The target is ribonuclease H.

Target sequence: MDKVIIATDGGVRGNQSEKNFGAYAAILHYKGHKRYISMSFSNTTNNIMELKGVIEGLKAMKRYDLPVEILSDSAYVVNAINKNWLNSWAKNGWIKSDGKQVKNMELWIELLELIKCFDDLTVTKVKGHSGHLLNEEVDQLVNDEMDKYLKANYEYYMEDE

Starting minibinder sequence: MKSPKKKIFEILFDIYQFLKKEFRKSKDPEEKKILRKMIYELREALADILMNVFKKAKKLKAF

This is the structural model for those sequences.
């Protein structure tokens, strides 16, 4: 049956500063139709943005019986799902093998609950800048969202003398 | 009169927008590679300028 493809991405800017900003994006593609999701945030991380992109992409689904393939270039997200780390963490009370608490636990709990809703969900690791059309498009959406954040906040907070 | 920092940001942002337009138009892979690097560097420079503005704005609001 026809598959929903959810291309996801996240990023941050301001790596040389104490503070930063970032954005996530997701593009849902089904039978030639696309839905676009993006949002920006102050003071976040690349891992949080990558994770939120997947979460918000899945939350936009209105059906759980369609096959879904998530495309992500994030080893952080992809490994947690494909290597079964997510289920292992939940079983062990969200404590990693080194005894430290899993970072971003609340987001991972939300993702785990979402994944359980779908009958057929796969996550495929894609290489950044690989030429895959949806992955290039979602990368563009993340950067467009960050460009909007940059311009709007600079104009809002910048004083003329 | 605009502050020097505001003028610098606006000039860099205009250059950044121009480079993105040139990147989309370019058909030369070597030119696109150079443009991509310049775009990336400008994104970080503009972000760093904004973070300086936020730092100053928070200090003003505290008083």
């Amino acid at each position: 049956m026809d598959k929903v493809i959810i291309a996801t991405d996240g990023g941050v800017r301001g790596n040389q500063s104490e503070k930063n900003f970032g954005a996530y994006a997701a593009i849902l593609h089904y039978k030639g139709h696309k839905r676009y999701i993006s949002m920006s945030f102050s003071n976040t991380t690349n891992n949080i943005m990558e994770l939120k992109g997947v979460i918000e992409g899945l939350k936009a689904m209105k059906r759980y019986d369609l096959p879904v393939e998530i495309l992500s270039d994030s080893a952080y997200v992809v490994n947690a799902i494909n290597k079964n780390w997510l289920n292992s963490w939940a079983k062990n009370g969200w404590i990693k093998s080194d005894g430290k608490q899993v970072k971003n636990m609340e987001l991972w709990i939300e993702l785990l609950e979402l994944i359980k809703c779908f009958d057929d969900l796969t996550v495929t690791k894609v290489k950044g800048h690989s030429g895959h059309l949806l992955n290039e498009e979602v990368d563009q959406l993340v950067n467009d969202e960050m460009d909007k954040y940059l311009k709007a906040n600079y104009e809002y907070y910048m004083e003329d003398e | 009169m605009k502050s020097p920092k505001k003028k610098i940001f606006e000039i860099l942002f205009d250059i950044y927008q121009f480079l993105k337009k040139e990147f989309r138009k370019s058909k030369d892979p070597e030119e696109k590679k150079i443009l991509r690097k310049m775009i990336y560097e400008l994104r970080e420079a503009l972000a760093d300028i904004l973070m300086n503005v936020f730092k100053k704005a928070k200090k003003l609001k505290a008083f």

All structures and effects on binding described here come from computation, not from measurement.

## Mutant 1: A47T/V53A

In the binder's second helix, A47 rests against target R13 and F21, and V53 against target Y157 and M158. The double mutant is predicted to bind better than the starting design and becomes the current lead. T47 keeps the R13 contact, while A53 only grazes M158. Elsewhere, binder K20 and R24 gain salt bridges to target D144, and binder E44 loses its hydrogen bonds to the target backbone. The new charge pairing may explain the gain, but neither mutation can be credited alone.

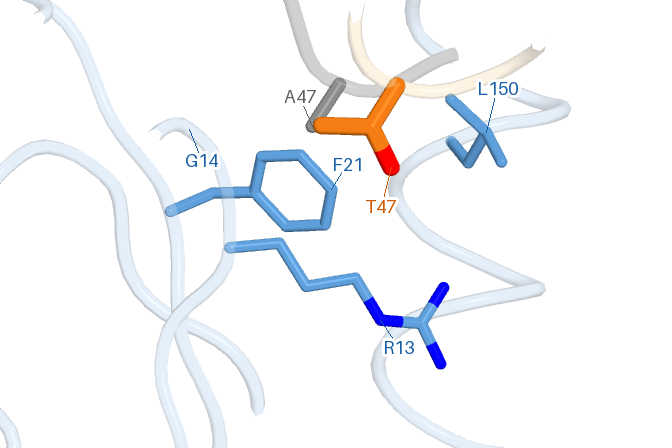
A47T near target R13, G14, F21 and L150, with the old side chain in gray, the new one in orange and target residues in blue. These views use one predicted model apiece and draw its polar contacts as dashes; the text goes by what most predictions agree on, which may be fewer bonds.

## Mutant 2: R43L

Binder R43, in the second helix, lies against target N143 and R13, whose positive charge it shares. Leucine here is predicted to impair binding severely. L43 still touches R13 but no longer reaches N143, and the salt bridge from binder R24 to target D144 disappears. Arginine's long, polar side chain apparently contributes more than the charge repulsion costs.

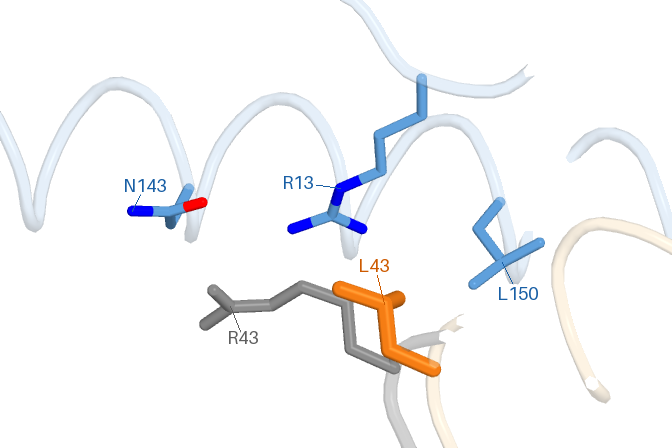
R43L with target R13, N143 and L150.

## Mutant 3: L46R

L46, one turn further along the binder helix, makes only light contact with target L150. The mutation is predicted to be very harmful. The model cannot place this mutant reliably, so its contacts are unknown. A charged group may be hard to accommodate beside the nonpolar L150.

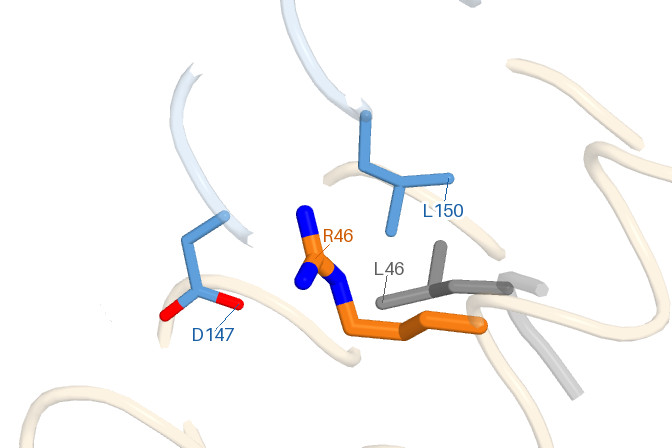
L46R with target D147 and L150.

## Mutant 4: S3K/R43S

S3, in the binder's N-terminal loop, brushes target D160, while R43 contacts target R13 and N143. This pair underperforms the current lead by a wide margin in silico. K3 finds no stable partner, and S43 leaves N143 and scarcely reaches R13. Shortening residue 43 is a plausible cause, although K3 may contribute.

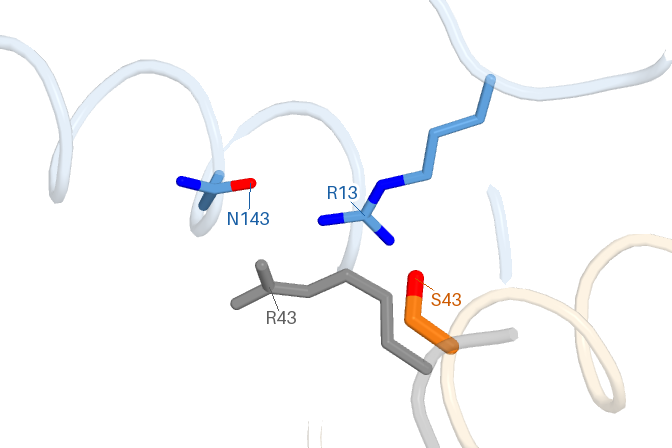
R43S with target R13 and N143.

## Mutant 5: R43F

An aromatic ring replaces the binder arginine that meets target R13 and N143. Affinity is expected to fall sharply. No dependable binding mode emerges, but the result suggests that bulk alone cannot stand in for arginine's flexibility and polarity.

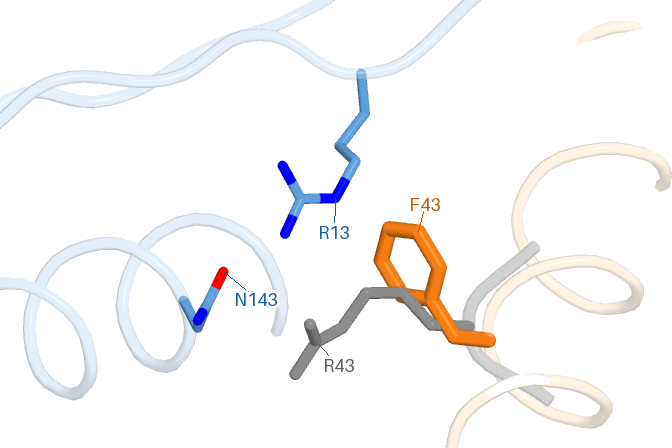
R43F with target R13 and N143.

## Mutant 6: F13H/L50T

F13, in the binder's first helix, leans on target K151. L50, in the second, sits among target F21, L150, N153 and Y154. The mutant is predicted to bind far worse. H13 retains the K151 contact, whereas T50 keeps L150 and Y154 but loses F21 and N153. Both mutations make the surface more polar, and the smaller threonine probably underfills a largely hydrophobic site, though their effects are not separated.

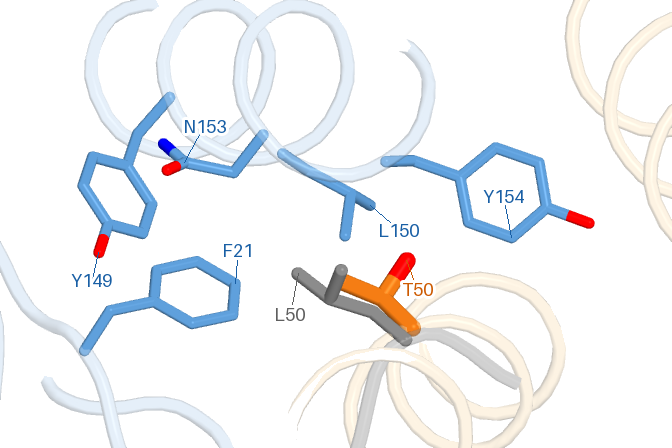
L50T with target F21, Y149, L150, N153 and Y154.

## Mutant 7: F9Y

Binder F9, in the first helix, packs against target L150 and Y154. Adding a hydroxyl is predicted to impair binding greatly. Y9 stays on Y154 but trades its packing against L150 for a hydrogen bond to that residue's backbone. Binder R43 also loses target N143, and binder L50 loses target F21. Fitting in the hydroxyl may shift the binder at a cost the hydrogen bond cannot repay.

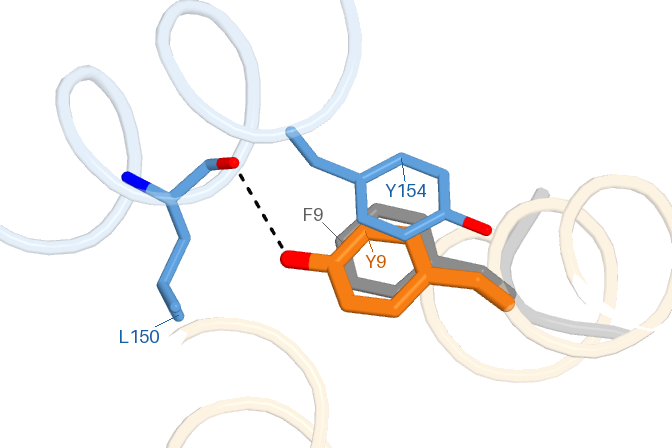
F9Y with target L150 and Y154.

## Mutant 8: I49M

I49, in the binder's second helix, has no consistent contact with the target. Methionine is predicted to improve binding, and this mutant becomes the current lead, retaining A47T/V53A. M49 reaches target Y154, and binder R24 gains a contact with target Q140. The longer, unbranched side chain probably extends the hydrophobic packing to an aromatic ring that isoleucine misses.

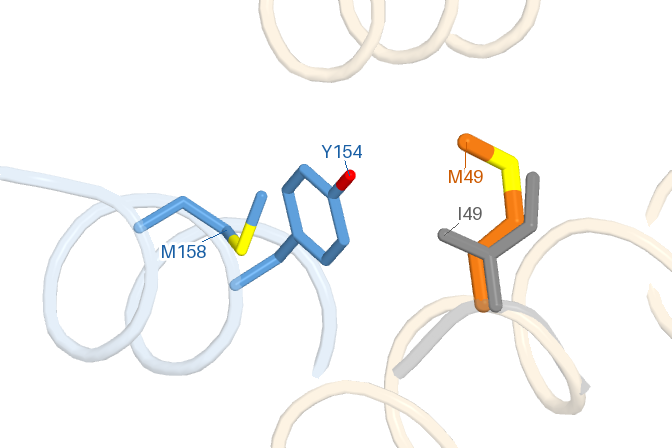
I49M with target Y154 and M158.

## Mutant 9: F9L/T47I

In the current lead, binder F9 touches target L150, K151 and Y154, and binder T47 touches target R13. Together the mutations are expected to reduce affinity drastically. The modelled complex is too uncertain to yield contacts. Loss of the ring at position 9, crowding at position 47, or both could be responsible.

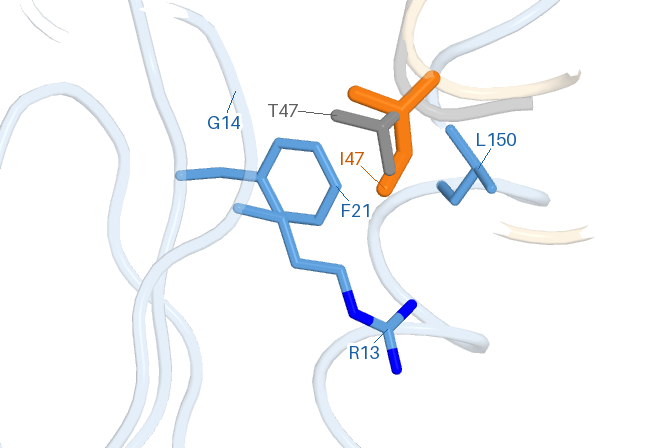
T47I with target R13, G14, F21 and L150.

## Mutant 10: Y16R/R43N

Y16, in the binder's first helix, packs against target D147 and hydrogen-bonds to it, while R43 contacts target R13 and N143. The combination is predicted to be highly harmful. R16 forms a salt bridge with D147 but brings positive charge close to R13. N43 hydrogen-bonds to R13 but loses N143. The new polar pairings seem not to offset the lost packing, and the penalty cannot be assigned to either mutation.

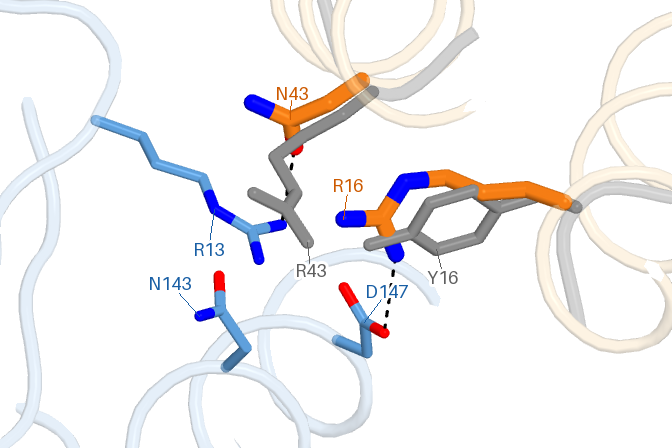
Y16R/R43N with target R13, N143 and D147.

## Mutant 11: K32R/M51F

In the binder's second helix, K32 has no regular partner, and M51 lies against target G14, S17 and F21. Predicted binding is essentially unchanged, so the current lead stays. R32 forms a salt bridge with target E136, and F51 gives up S17 but adds target K19 and N20. The extra contacts bring no net benefit, although this target loop appears to have room for a ring.

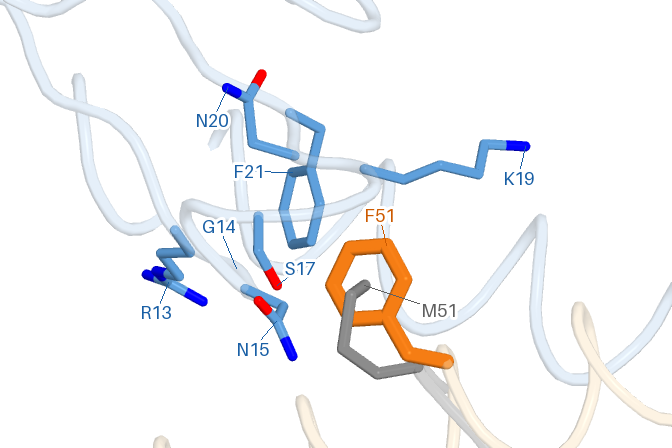
M51F with target G14, S17, K19, N20 and F21 among the surrounding residues.

## Mutant 12: I34E/N52E

Neither I34 nor N52, both in the binder's second helix, engages the target. Two glutamates here are predicted to be harmless but no help, and are not kept. They also make no lasting target contact, which probably explains the neutral result.

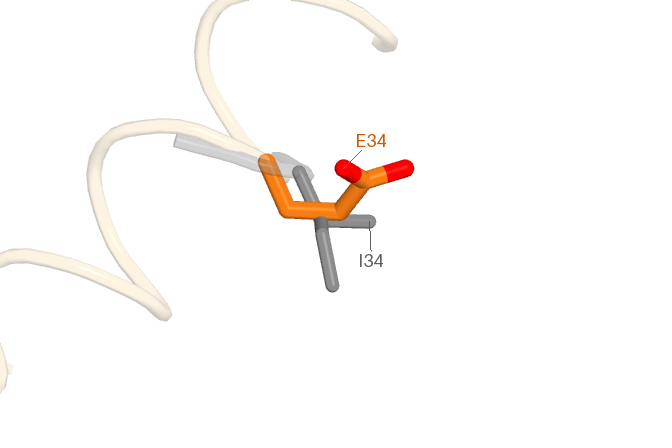
I34E, with no target residue close enough to be drawn.

## Mutant 13: S3N/F54V

Binder S3 now skims target E161, and F54, late in the second helix, contacts target K19 and Y157. The mutant performs about as well as the current lead in silico and is not adopted. N3 settles against E161, while V54 keeps Y157 and loses K19. The ring at position 54 may be dispensable, unless N3 compensates for its removal.

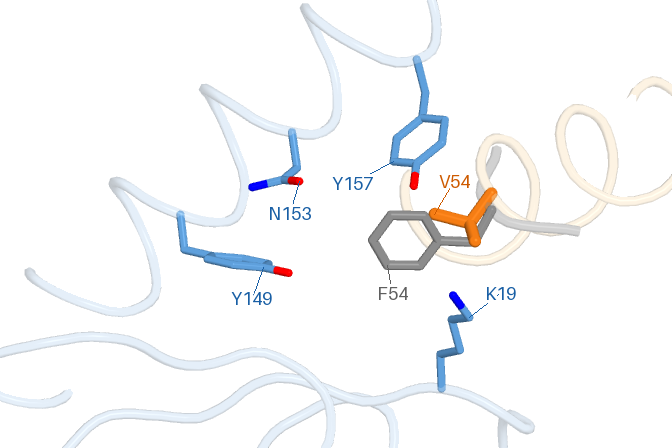
F54V with target K19, Y149, N153 and Y157.

## Mutant 14: R24Y/R43N

R24, in the binder's first helix, touches target Q140 and forms a salt bridge with D144. Binder R43 spans target R13 and N143. Replacing both is predicted to impair binding. Y24 keeps Q140 without the salt bridge, and N43 again hydrogen-bonds to R13 while missing N143. Binder Q17 gains a hydrogen bond to target D147. Either lost interaction could matter, though earlier mutants point toward position 43.

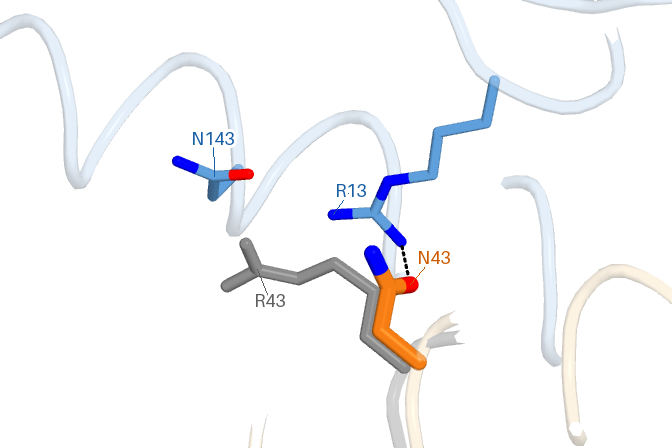
R43N with target R13 and N143.

## Mutant 15: R43S

Serine now replaces binder R43, the partner of target R13 and N143, with no accompanying mutation. This mutant is predicted to bind worse. S43 hardly contacts R13 and loses N143, supporting the inference that arginine's reach matters. The penalty is milder than for S3K/R43S, but that mutant lacked I49M, so the difference cannot be pinned on S3K.

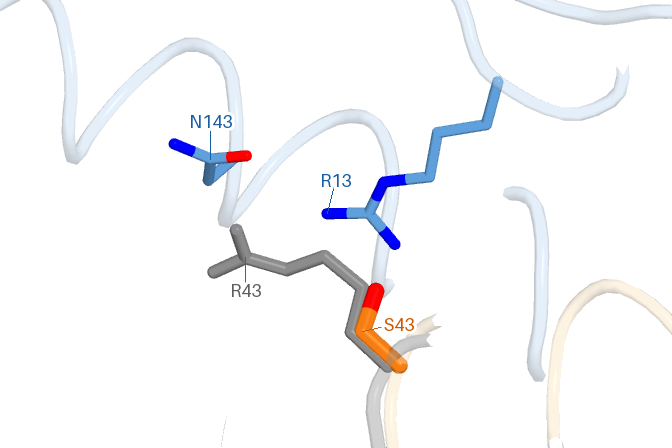
R43S beside target R13 and N143.

## Mutant 16: F13P

Binder F13 packs against target D147 and K151 in the current lead. Proline is expected to reduce affinity steeply. The model finds no trustworthy arrangement for the complex. Proline removes the ring and cannot donate a backbone hydrogen bond, so it probably distorts the first helix as well.

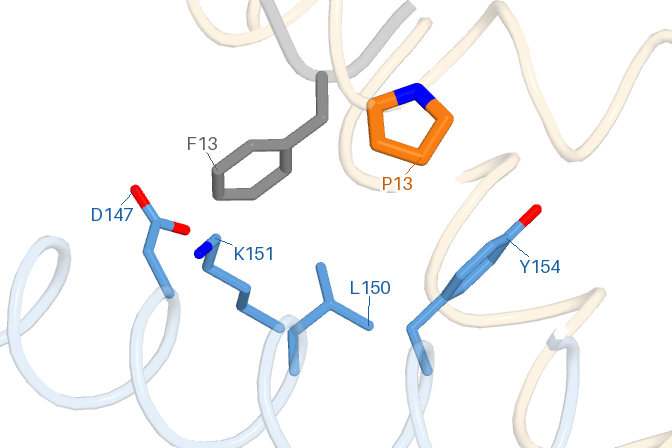
F13P with target D147, L150, K151 and Y154.

## Mutant 17: Y16M/R24Y

Binder Y16 hydrogen-bonds to target D147, and binder R24 contacts target Q140 and pairs with D144. The predicted effect is neutral, leaving the current lead in place. M16 and Y24 keep the packing against D147 and Q140 but lose the polar bonds. Binder R43 gains a salt bridge to D147 and binder L46 packs against target L150, which may compensate. Tolerance of R24Y here hints that R43N drives the loss in mutant 14.

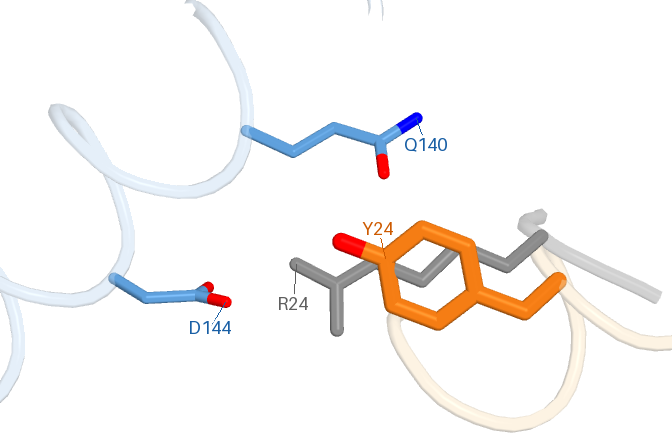
R24Y with target Q140 and D144.

## The final design and what the target favors

The best design is mutant 8, which carries A47T/I49M/V53A. It has a confidently modelled interface and is predicted to bind far better than the starting design.

Final sequence: MKSPKKKIFEILFDIYQFLKKEFRKSKDPEEKKILRKMIYELREALTDMLMNAFKKAKKLKAF

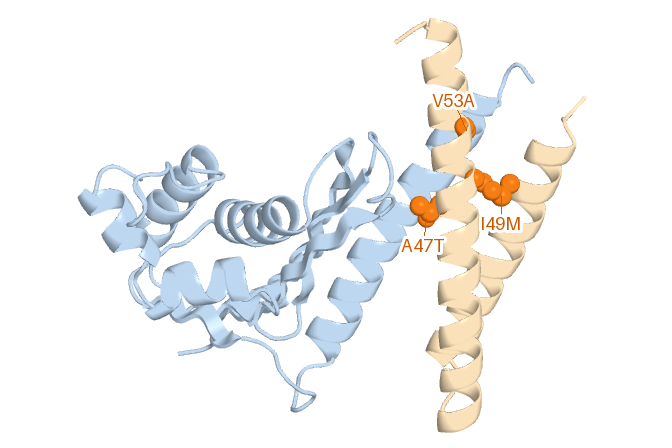
The whole final complex, with the target in pale blue, the binder in pale orange and the side chains that differ from the start as orange spheres.

The predictions favor nonpolar packing around target L150 and Y154, supplied by phenylalanine at binder position 9, methionine at 49 and leucine at 50, with binder F13 alongside on target K151. The support is most direct for F9 and M49, as L50 is changed only in a pair. T47 and A53 are likewise favored only as a pair.

Arginine is preferred at binder position 43, against target R13 and N143, despite the like charge: every mutant that replaces it is predicted to bind worse. Binder Y16, K20 and R24 supply polar and positive partners for target D144 and D147, although Y16 and R24 can be exchanged together for methionine and tyrosine. Binder positions 32, 34, 51, 52 and 54 appear tolerant of the paired changes tried.

The predictions argue against a hydroxyl on binder F9, proline at 13, arginine at 46, shorter or hydrophobic residues at 43, and making 13 and 50 more polar together. An added hydrogen bond or salt bridge does not appear to be worth the loss of existing packing.